The starting design is a 93-residue helical minibinder directed at a bacterial mitomycin resistance protein.

Target sequence: MQLANVGPATAGDLLLLGIRSLSELRGRDAFELYDALCRKTRERHDPCVIDVFLALVDHANGAPERPWWTYTAERKRLTARRAAGKPRR

Starting design: GLSLRRLRFRDLRPDDRRRLYEFYKRLHRAADGGAAPIPEEEFWELLVTEDGEASPEAFRYFLSELARAYRKRVFKDPSDRRLYRRLKRRFRF

Modelled complex:
Amino acid sequence: MQLANVGPATAGDLLLLGIRSLSELRGRDAFELYDALCRKTRERHDPCVIDVFLALVDHANGAPERPWWTYTAERKRLTARRAAGKPRR
Amino acid sequence: GLSLRRLRFRDLRPDDRRRLYEFYKRLHRAADGGAAPIPEEEFWELLVTEDGEASPEAFRYFLSELARAYRKRVFKDPSDRRLYRRLKRRFRF
Repeated sequence: MQLANVGPATAGDLLLLGIRSLSELRGRDAFELYDALCRKTRERHDPCVIDVFLALVDHANGAPERPWWTYTAERKRLTARRAAGKPRR
Repeated sequence: GLSLRRLRFRDLRPDDRRRLYEFYKRLHRAADGGAAPIPEEEFWELLVTEDGEASPEAFRYFLSELARAYRKRVFKDPSDRRLYRRLKRRFRF
């Protein structure tokens, strides 16, 4: 998957992280990508960026391409689980 | 020109807000098929920061999806294409 097929905002984020193809996102964690972006840019980003990364990772793992806002409910559930301190296993 | 990184939803005219929500609903139906779209009030909450101001970053990502849908020819209706062109000109994206 070439970066030319993503939106310009998303392409910029991926390039900042050194990611040049969507295949590099297979098996990655959207929250880790978000944290890396925040570190790289030295600023906190809107939580919707996690939704964007969830969509990209899901697509890279073989799911159909979907708009980022269809992942907001999943992001909120995952955020609540991470705040509760639940083990990943 | 106006920087998209600093654009706030409070700076949008009511007509632009209604047209953006109309566009979201059309994208939602194209992507999901059967699920009901988010009600308008909740849609704007997607794009509002915790301090109640619309996020320029979230708005930028939303406009990015409109641009992508237009490039992929998702919208065949002339009125949708005219709406896209108006928004693109207004927000210079």

Nothing here is measured in a lab: the structures are predicted, and each effect is judged by the prediction model's score for the interface.

The binder lies against the target mainly through helix 3. At one end, its Glu57 hydrogen bonds to target His45 and the backbone of target Asp46, Ser55 in the preceding loop also bonds to that aspartate, and Ala58 rests on target Cys48. Binder Tyr61 sits among target Ala9, Val49, Val52 and Trp68 and hydrogen bonds to target Asp13. Binder Tyr24, Leu46, Phe62 and Glu65 gather around target Trp69, while binder Arg68 forms a salt bridge with the target's own Glu65. Every mutation is in the binder, and each variant is compared with the parent sequence, meaning the best design up to that point.

## Variant 1

Ala54 to Val changes a loop residue with no steady target contact. The variant ranks far better and becomes the parent sequence. Val54 makes no steady contact either, but helix 3 contacts shift: binder Glu65 gains target Pro67, Glu57 nears target Asp13, Tyr61 leaves target Val49 and Arg68 leaves target Val6. These shifts do not clearly explain the gain; the branched side chain may restrain the loop.

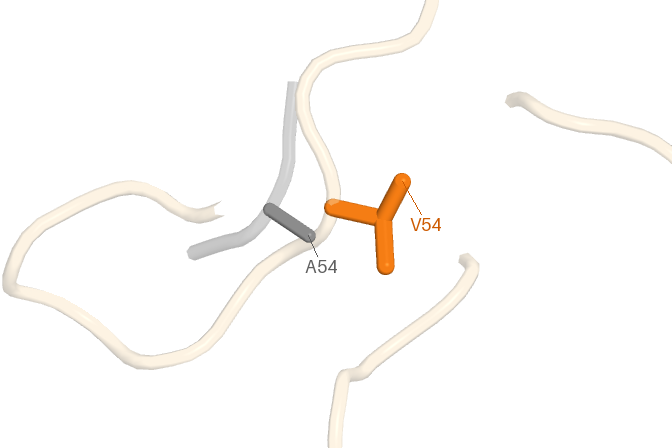
Ala54 to Val, with the old side chain gray and the new one orange; target residues, blue in close-ups, are too distant to appear here. Only one of the repeated predictions is pictured each time, with dashes for its possible hydrogen bonds; the text counts only contacts that most of the models share.

## Variant 2

Glu65 to Gln neutralizes a helix 3 side chain lying against target Pro67 and Trp69. This variant is predicted to bind much more weakly, and the model cannot place it reliably. The two side chains are similar in shape, so charge or hydrogen bonding probably matters in this parent sequence.

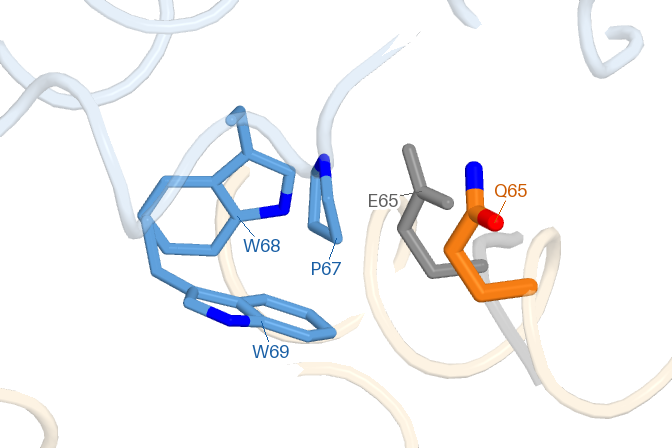
Glu65 to Gln, overlaid on the parent's pose beside target Pro67, Trp68 and Trp69.

## Variant 3

Phe62 to Met replaces a helix 3 ring that rests on target Trp69. The result is far inferior by the score. Met62 reaches target Trp68 and Trp69, and binder Ile38 and Leu66 also meet Trp69. However, binder Leu27, Ala31 and Leu47 lose their contacts, suggesting that the rigid ring organizes the surrounding packing in a way a flexible chain cannot.

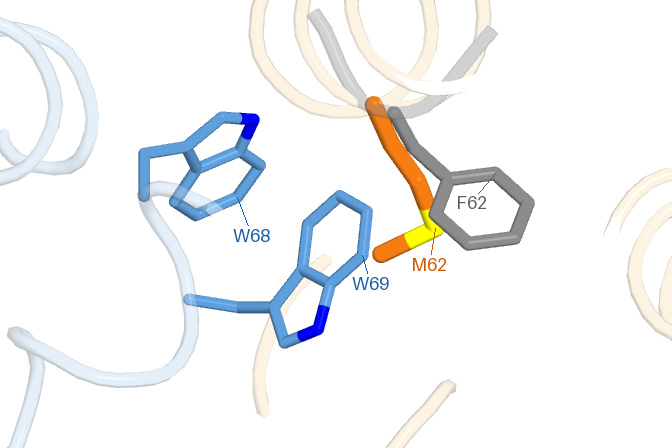
Phe62 to Met, with target Trp68 and Trp69.

## Variant 4

Phe62 to Lys puts a positive charge in place of the same ring on target Trp69. It ranks far worse, with no dependable binding pose. Together with the methionine result, this points to a preference for an aromatic ring, and burying an amine probably adds a cost.

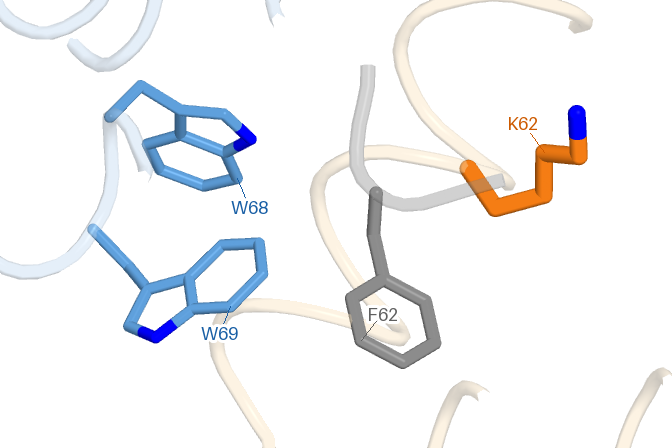
Phe62 to Lys, beside target Trp68 and Trp69.

## Variant 5

Ala31 to Asp alters a helix 1 contact with target Pro67, and Glu57 to Pro removes the side chain bonded to target His45 and Asp46. The pair makes a much poorer predicted binder whose placement is uncertain. Lost hydrogen bonds or a charge against the target's nonpolar proline could each be responsible.

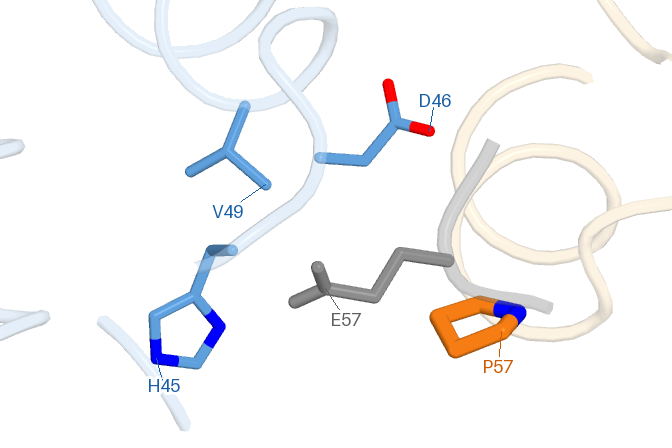
Glu57 to Pro, superimposed on the parent's pose near target His45, Asp46 and Val49.

## Variant 6

This variant combines Ser3 to Pro, Ser64 to Gly and Glu65 to Ala. Ser3 is a loop residue without steady contact; in helix 3, Ser64 grazes target Ala9 and Glu65 lies on target Pro67 and Trp69. The combination is expected to hurt greatly, and no reliable complex emerges. Glycine may loosen the helix while alanine gives up contact area, but the effects cannot be separated.

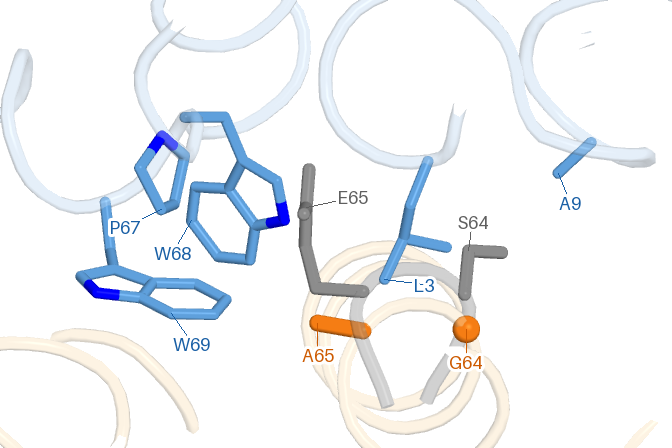
Glu65 to Ala and Ser64 to Gly, with target Ala9, Pro67, Trp68 and Trp69.

## Variant 7

Ile38 to Met changes a loop residue that has no consistent target partner. The variant is predicted to bind more tightly and is carried forward. Met38 just brushes target Trp69, and binder Leu46 gains contact with target Trp68. The longer, unbranched chain may help the binder settle around the two tryptophans.

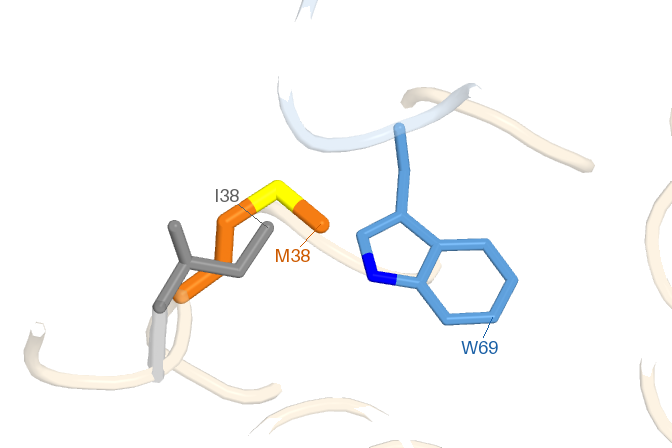
Ile38 to Met, near target Trp69.

## Variant 8

Leu46 to Val, Glu65 to Gln and Arg86 to His come together. Leu46 in helix 2 touches target Trp68 and Thr72, Glu65 spans target Pro67, Trp68 and Trp69, and Arg86 in helix 4 has no steady contact. The variant ranks far worse and lacks a trustworthy pose. Gln65 was already unfavorable alone, and the shorter valine may add to the loss.

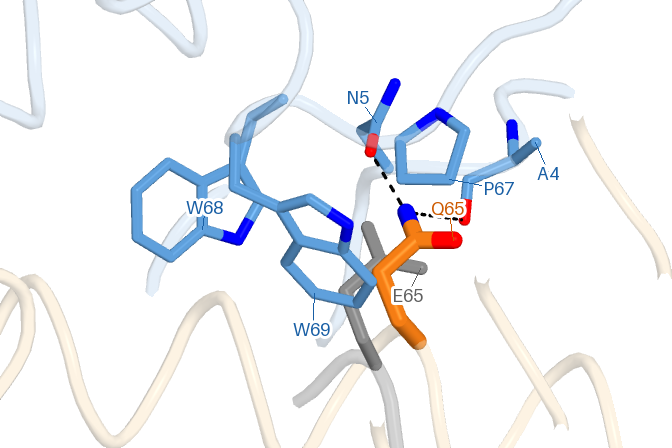
Glu65 to Gln, among target Ala4, Asn5, Pro67, Trp68 and Trp69.

## Variant 9

Lys72 to Tyr replaces a helix 3 residue that only skims target Glu65. Predicted binding is much weaker, and the model finds no convincing arrangement. So light a contact hardly explains this, though a positive charge may suit the acidic neighbor better than a bulky ring does.

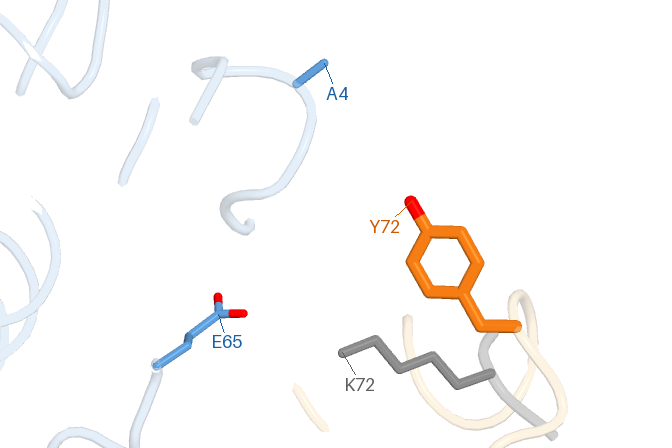
Lys72 to Tyr, laid over the parent's pose with target Ala4 and Glu65.

## Variant 10

Glu57 to Lys and Glu65 to Gln remove two acids from helix 3. The first contacts target His45, Asp46 and Val49, close to the like charge of target Asp13; the second covers target Pro67 through Trp69. By the score, the variant is far inferior. Lys57 forms a salt bridge with target Asp13 and still bonds to His45, but loses Asp46. Gln65 bonds to target Asn5 and retains Trp69. The new salt bridge apparently cannot offset what the two mutations give up.

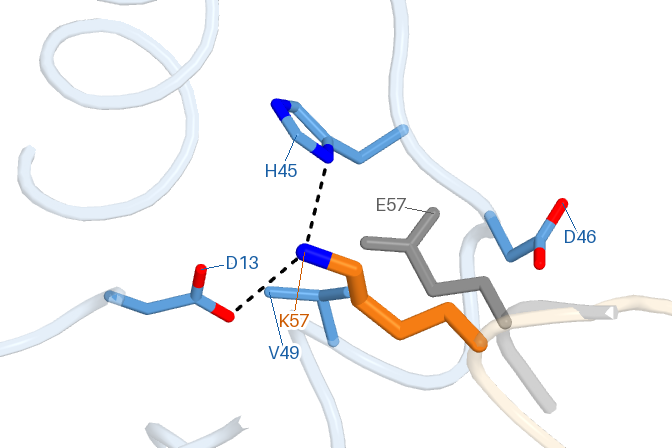
Glu57 to Lys, with target Asp13, His45, Asp46 and Val49.

## Variant 11

The mutations are Thr49 to Ser, Tyr61 to Leu and Glu65 to Gln. Thr49 is a loop residue without steady contact. Tyr61 touches target Ala9, Thr10, Val52 and Trp68 and bonds to Asp13, while binder Glu65 lies along target Pro67 through Trp69. This is a better predicted binder, and all three mutations enter the parent sequence.

Leu61 nestles among target Cys48, Val49, Val52 and Trp68, keeping the backbone hydrogen bond to Trp68. Gln65 bonds to target Asn5 and the Ala4 backbone. Elsewhere, binder His28 bonds to target Trp69 and Leu46 gains target Cys48. Leucine's fit to the nonpolar patch is a plausible cause, although no variant isolates it.

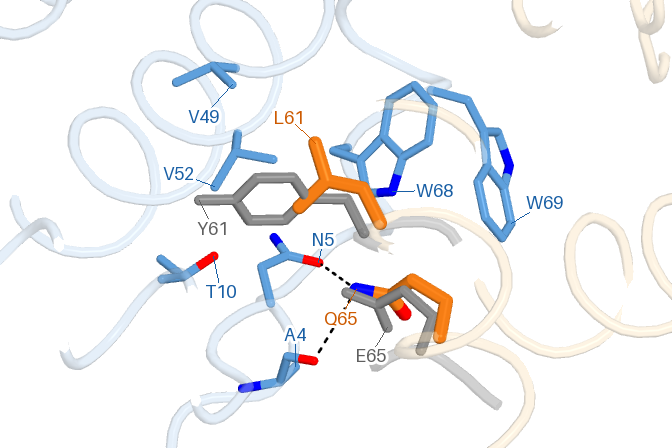
Tyr61 to Leu and Glu65 to Gln, with target Ala4, Asn5, Val49, Val52, Trp68 and Trp69.

## Variant 12

Leu47 to Asn changes a helix 2 residue at the edge of target Trp68, and Glu57 to Gln neutralizes the partner of target His45 and Asp46. Together they rank far worse, leaving the pose unresolved. Any relief of repulsion from target Asp13 seems outweighed, perhaps by altered hydrogen bonds or by the loss of leucine's packing within the binder.

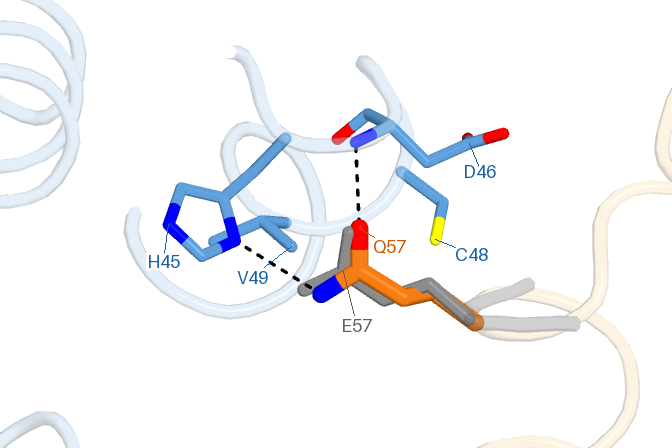
Glu57 to Gln, beside target His45, Asp46, Cys48 and Val49.

## Variant 13

Leu46 to Val, now alone, shortens the helix 2 side chain touching target Cys48, Trp68 and Thr72. The mutation is expected to hurt substantially, and the binder has no well-defined placement. Valine probably cannot span these three residues, and its branching near the backbone is less suited to a helix.

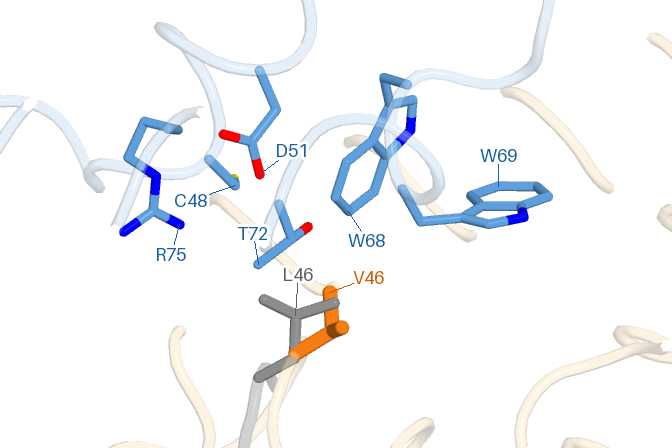
Leu46 to Val, with target residues including Cys48, Trp68 and Thr72.

## Variant 14

Leu27 to Asp, Leu61 to Asp and Phe62 to Leu alter three nonpolar contacts. Leu27 in helix 1 and Phe62 both meet target Trp69, and Leu61 fills the patch around target Val52 and Trp68. The variant is predicted to bind far more weakly, with no credible pose. Stripping water from two carboxylates to press them against nonpolar surface is likely costly, and the aromatic ring is gone as well.

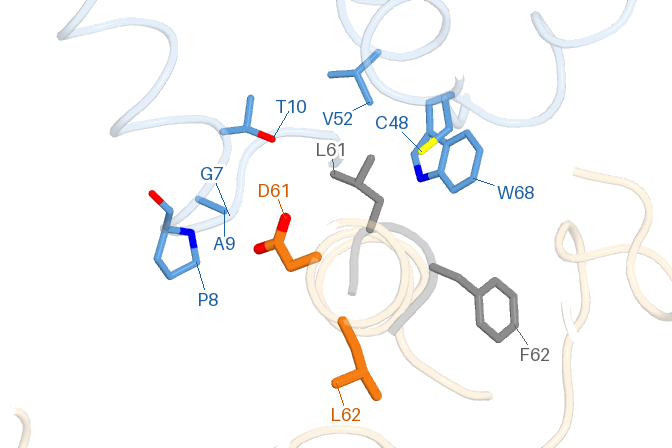
Leu61 to Asp and Phe62 to Leu, near target Ala9, Thr10, Cys48, Val52 and Trp68.

## Variant 15

Gln65 to Glu restores the original acid, alongside Lys72 to Arg. In the parent sequence, Gln65 bonds to target Ala4 and Asn5 and touches Trp69, while Lys72 has no steady contact. The pair is superior by the score, and both mutations are kept. Binder Glu65 now lies against target Trp68 and Trp69 without those hydrogen bonds, His28 loses its bond to target Trp69, and Arg72 finds no steady partner. The gain could reflect packing on the tryptophans or a steadier helix, and it cannot be assigned to either mutation.

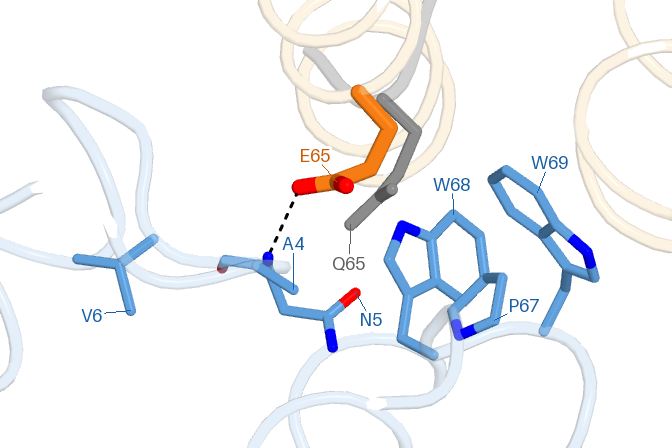
Gln65 to Glu, with target Ala4, Asn5, Trp68 and Trp69.

## Variant 16

Glu57 to Lys is paired with Phe62 to Met. The glutamate engages target His45, Asp46 and Val49, and the ring sits on target Trp69. The result is a far poorer predicted binder. Lys57 touches target Asp46, Cys48 and Val49 but makes no hydrogen bonds. Met62 keeps target Trp69, yet binder Leu46 and Leu61 both lose target Cys48. Lost polar anchoring and disturbed packing probably both contribute.

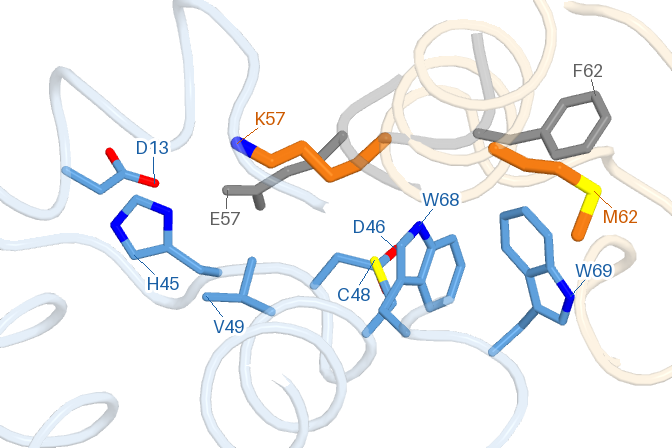
Glu57 to Lys and Phe62 to Met, with target His45, Asp46, Cys48, Val49 and Trp69.

## Variant 17

His28 to Met changes a helix 1 residue in light contact with target Trp69 and Thr70. The variant ranks worse. Met28 brushes the same two residues, but binder Ala31 loses target Pro67. Histidine may suit this rim position by keeping helix 1 better aligned.

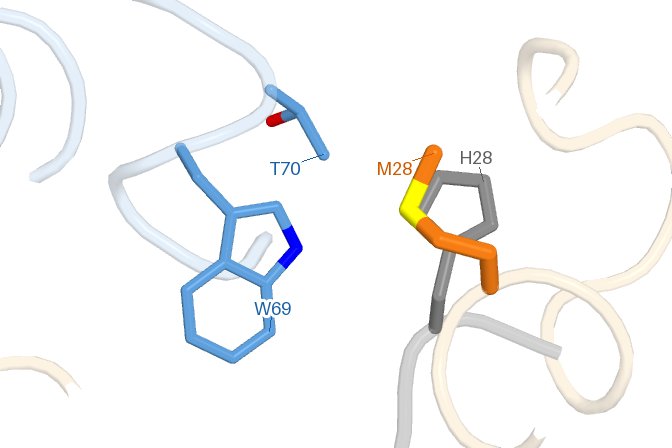
His28 to Met, next to target Trp69 and Thr70.

## Variant 18

Ala58 to Tyr enlarges a helix 3 side chain that rests on target Cys48. Much weaker binding is predicted, and the model settles on no reliable complex. The space that holds a methyl group probably cannot take a ring without pushing the helix away.

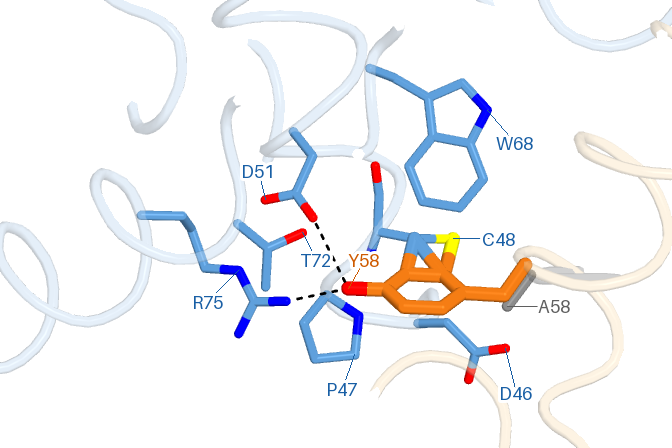
Ala58 to Tyr, overlaid on the parent's pose among target Asp46, Cys48, Asp51 and Trp68.

## The final design and what the target favors

The best design is variant 15, which ranks far better than the start and has a confidently predicted interface. It carries Ile38 to Met, Thr49 to Ser, Ala54 to Val, Tyr61 to Leu and Lys72 to Arg.

Final sequence: GLSLRRLRFRDLRPDDRRRLYEFYKRLHRAADGGAAPMPEEEFWELLVSEDGEVSPEAFRLFLSELARAYRRRVFKDPSDRRLYRRLKRRFRF

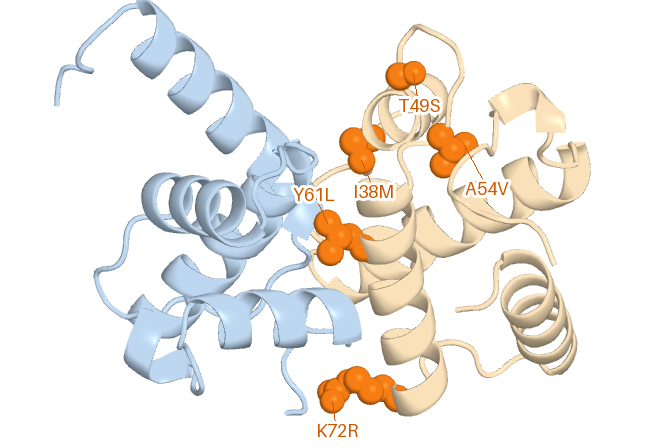
The final complex, with the target pale blue, the binder pale orange and side chains that differ from the start as orange spheres.

The predictions favor a close nonpolar fit around target Trp68, Trp69 and the neighboring Cys48, Val49 and Val52. On the binder, that means leucine's reach at 46, a small residue at 58, leucine at 61 and an aromatic ring at 62, supported by Tyr24, Leu27 and Ala31. Val54 and Met38 in the binder's loops are also favored, despite little or no direct contact.

Around this core, the predictions favor binder Ser55 and Glu57 hydrogen bonding to the target's His45 and Asp46 loop, binder Arg68 paired with target Glu65, histidine at 28 and a positive side chain at 72. Glutamate is the best-supported choice at binder position 65; glutamine appears in an improved variant only alongside Leu61 and Ser49.

They disfavor charges in the nonpolar core, bulk at binder position 58, a shorter side chain at 46 and a flexible one at 62. Every variant replacing binder Glu57 also ranks far worse, though always with another mutation present, so the predictions support keeping it despite the nearby target Asp13.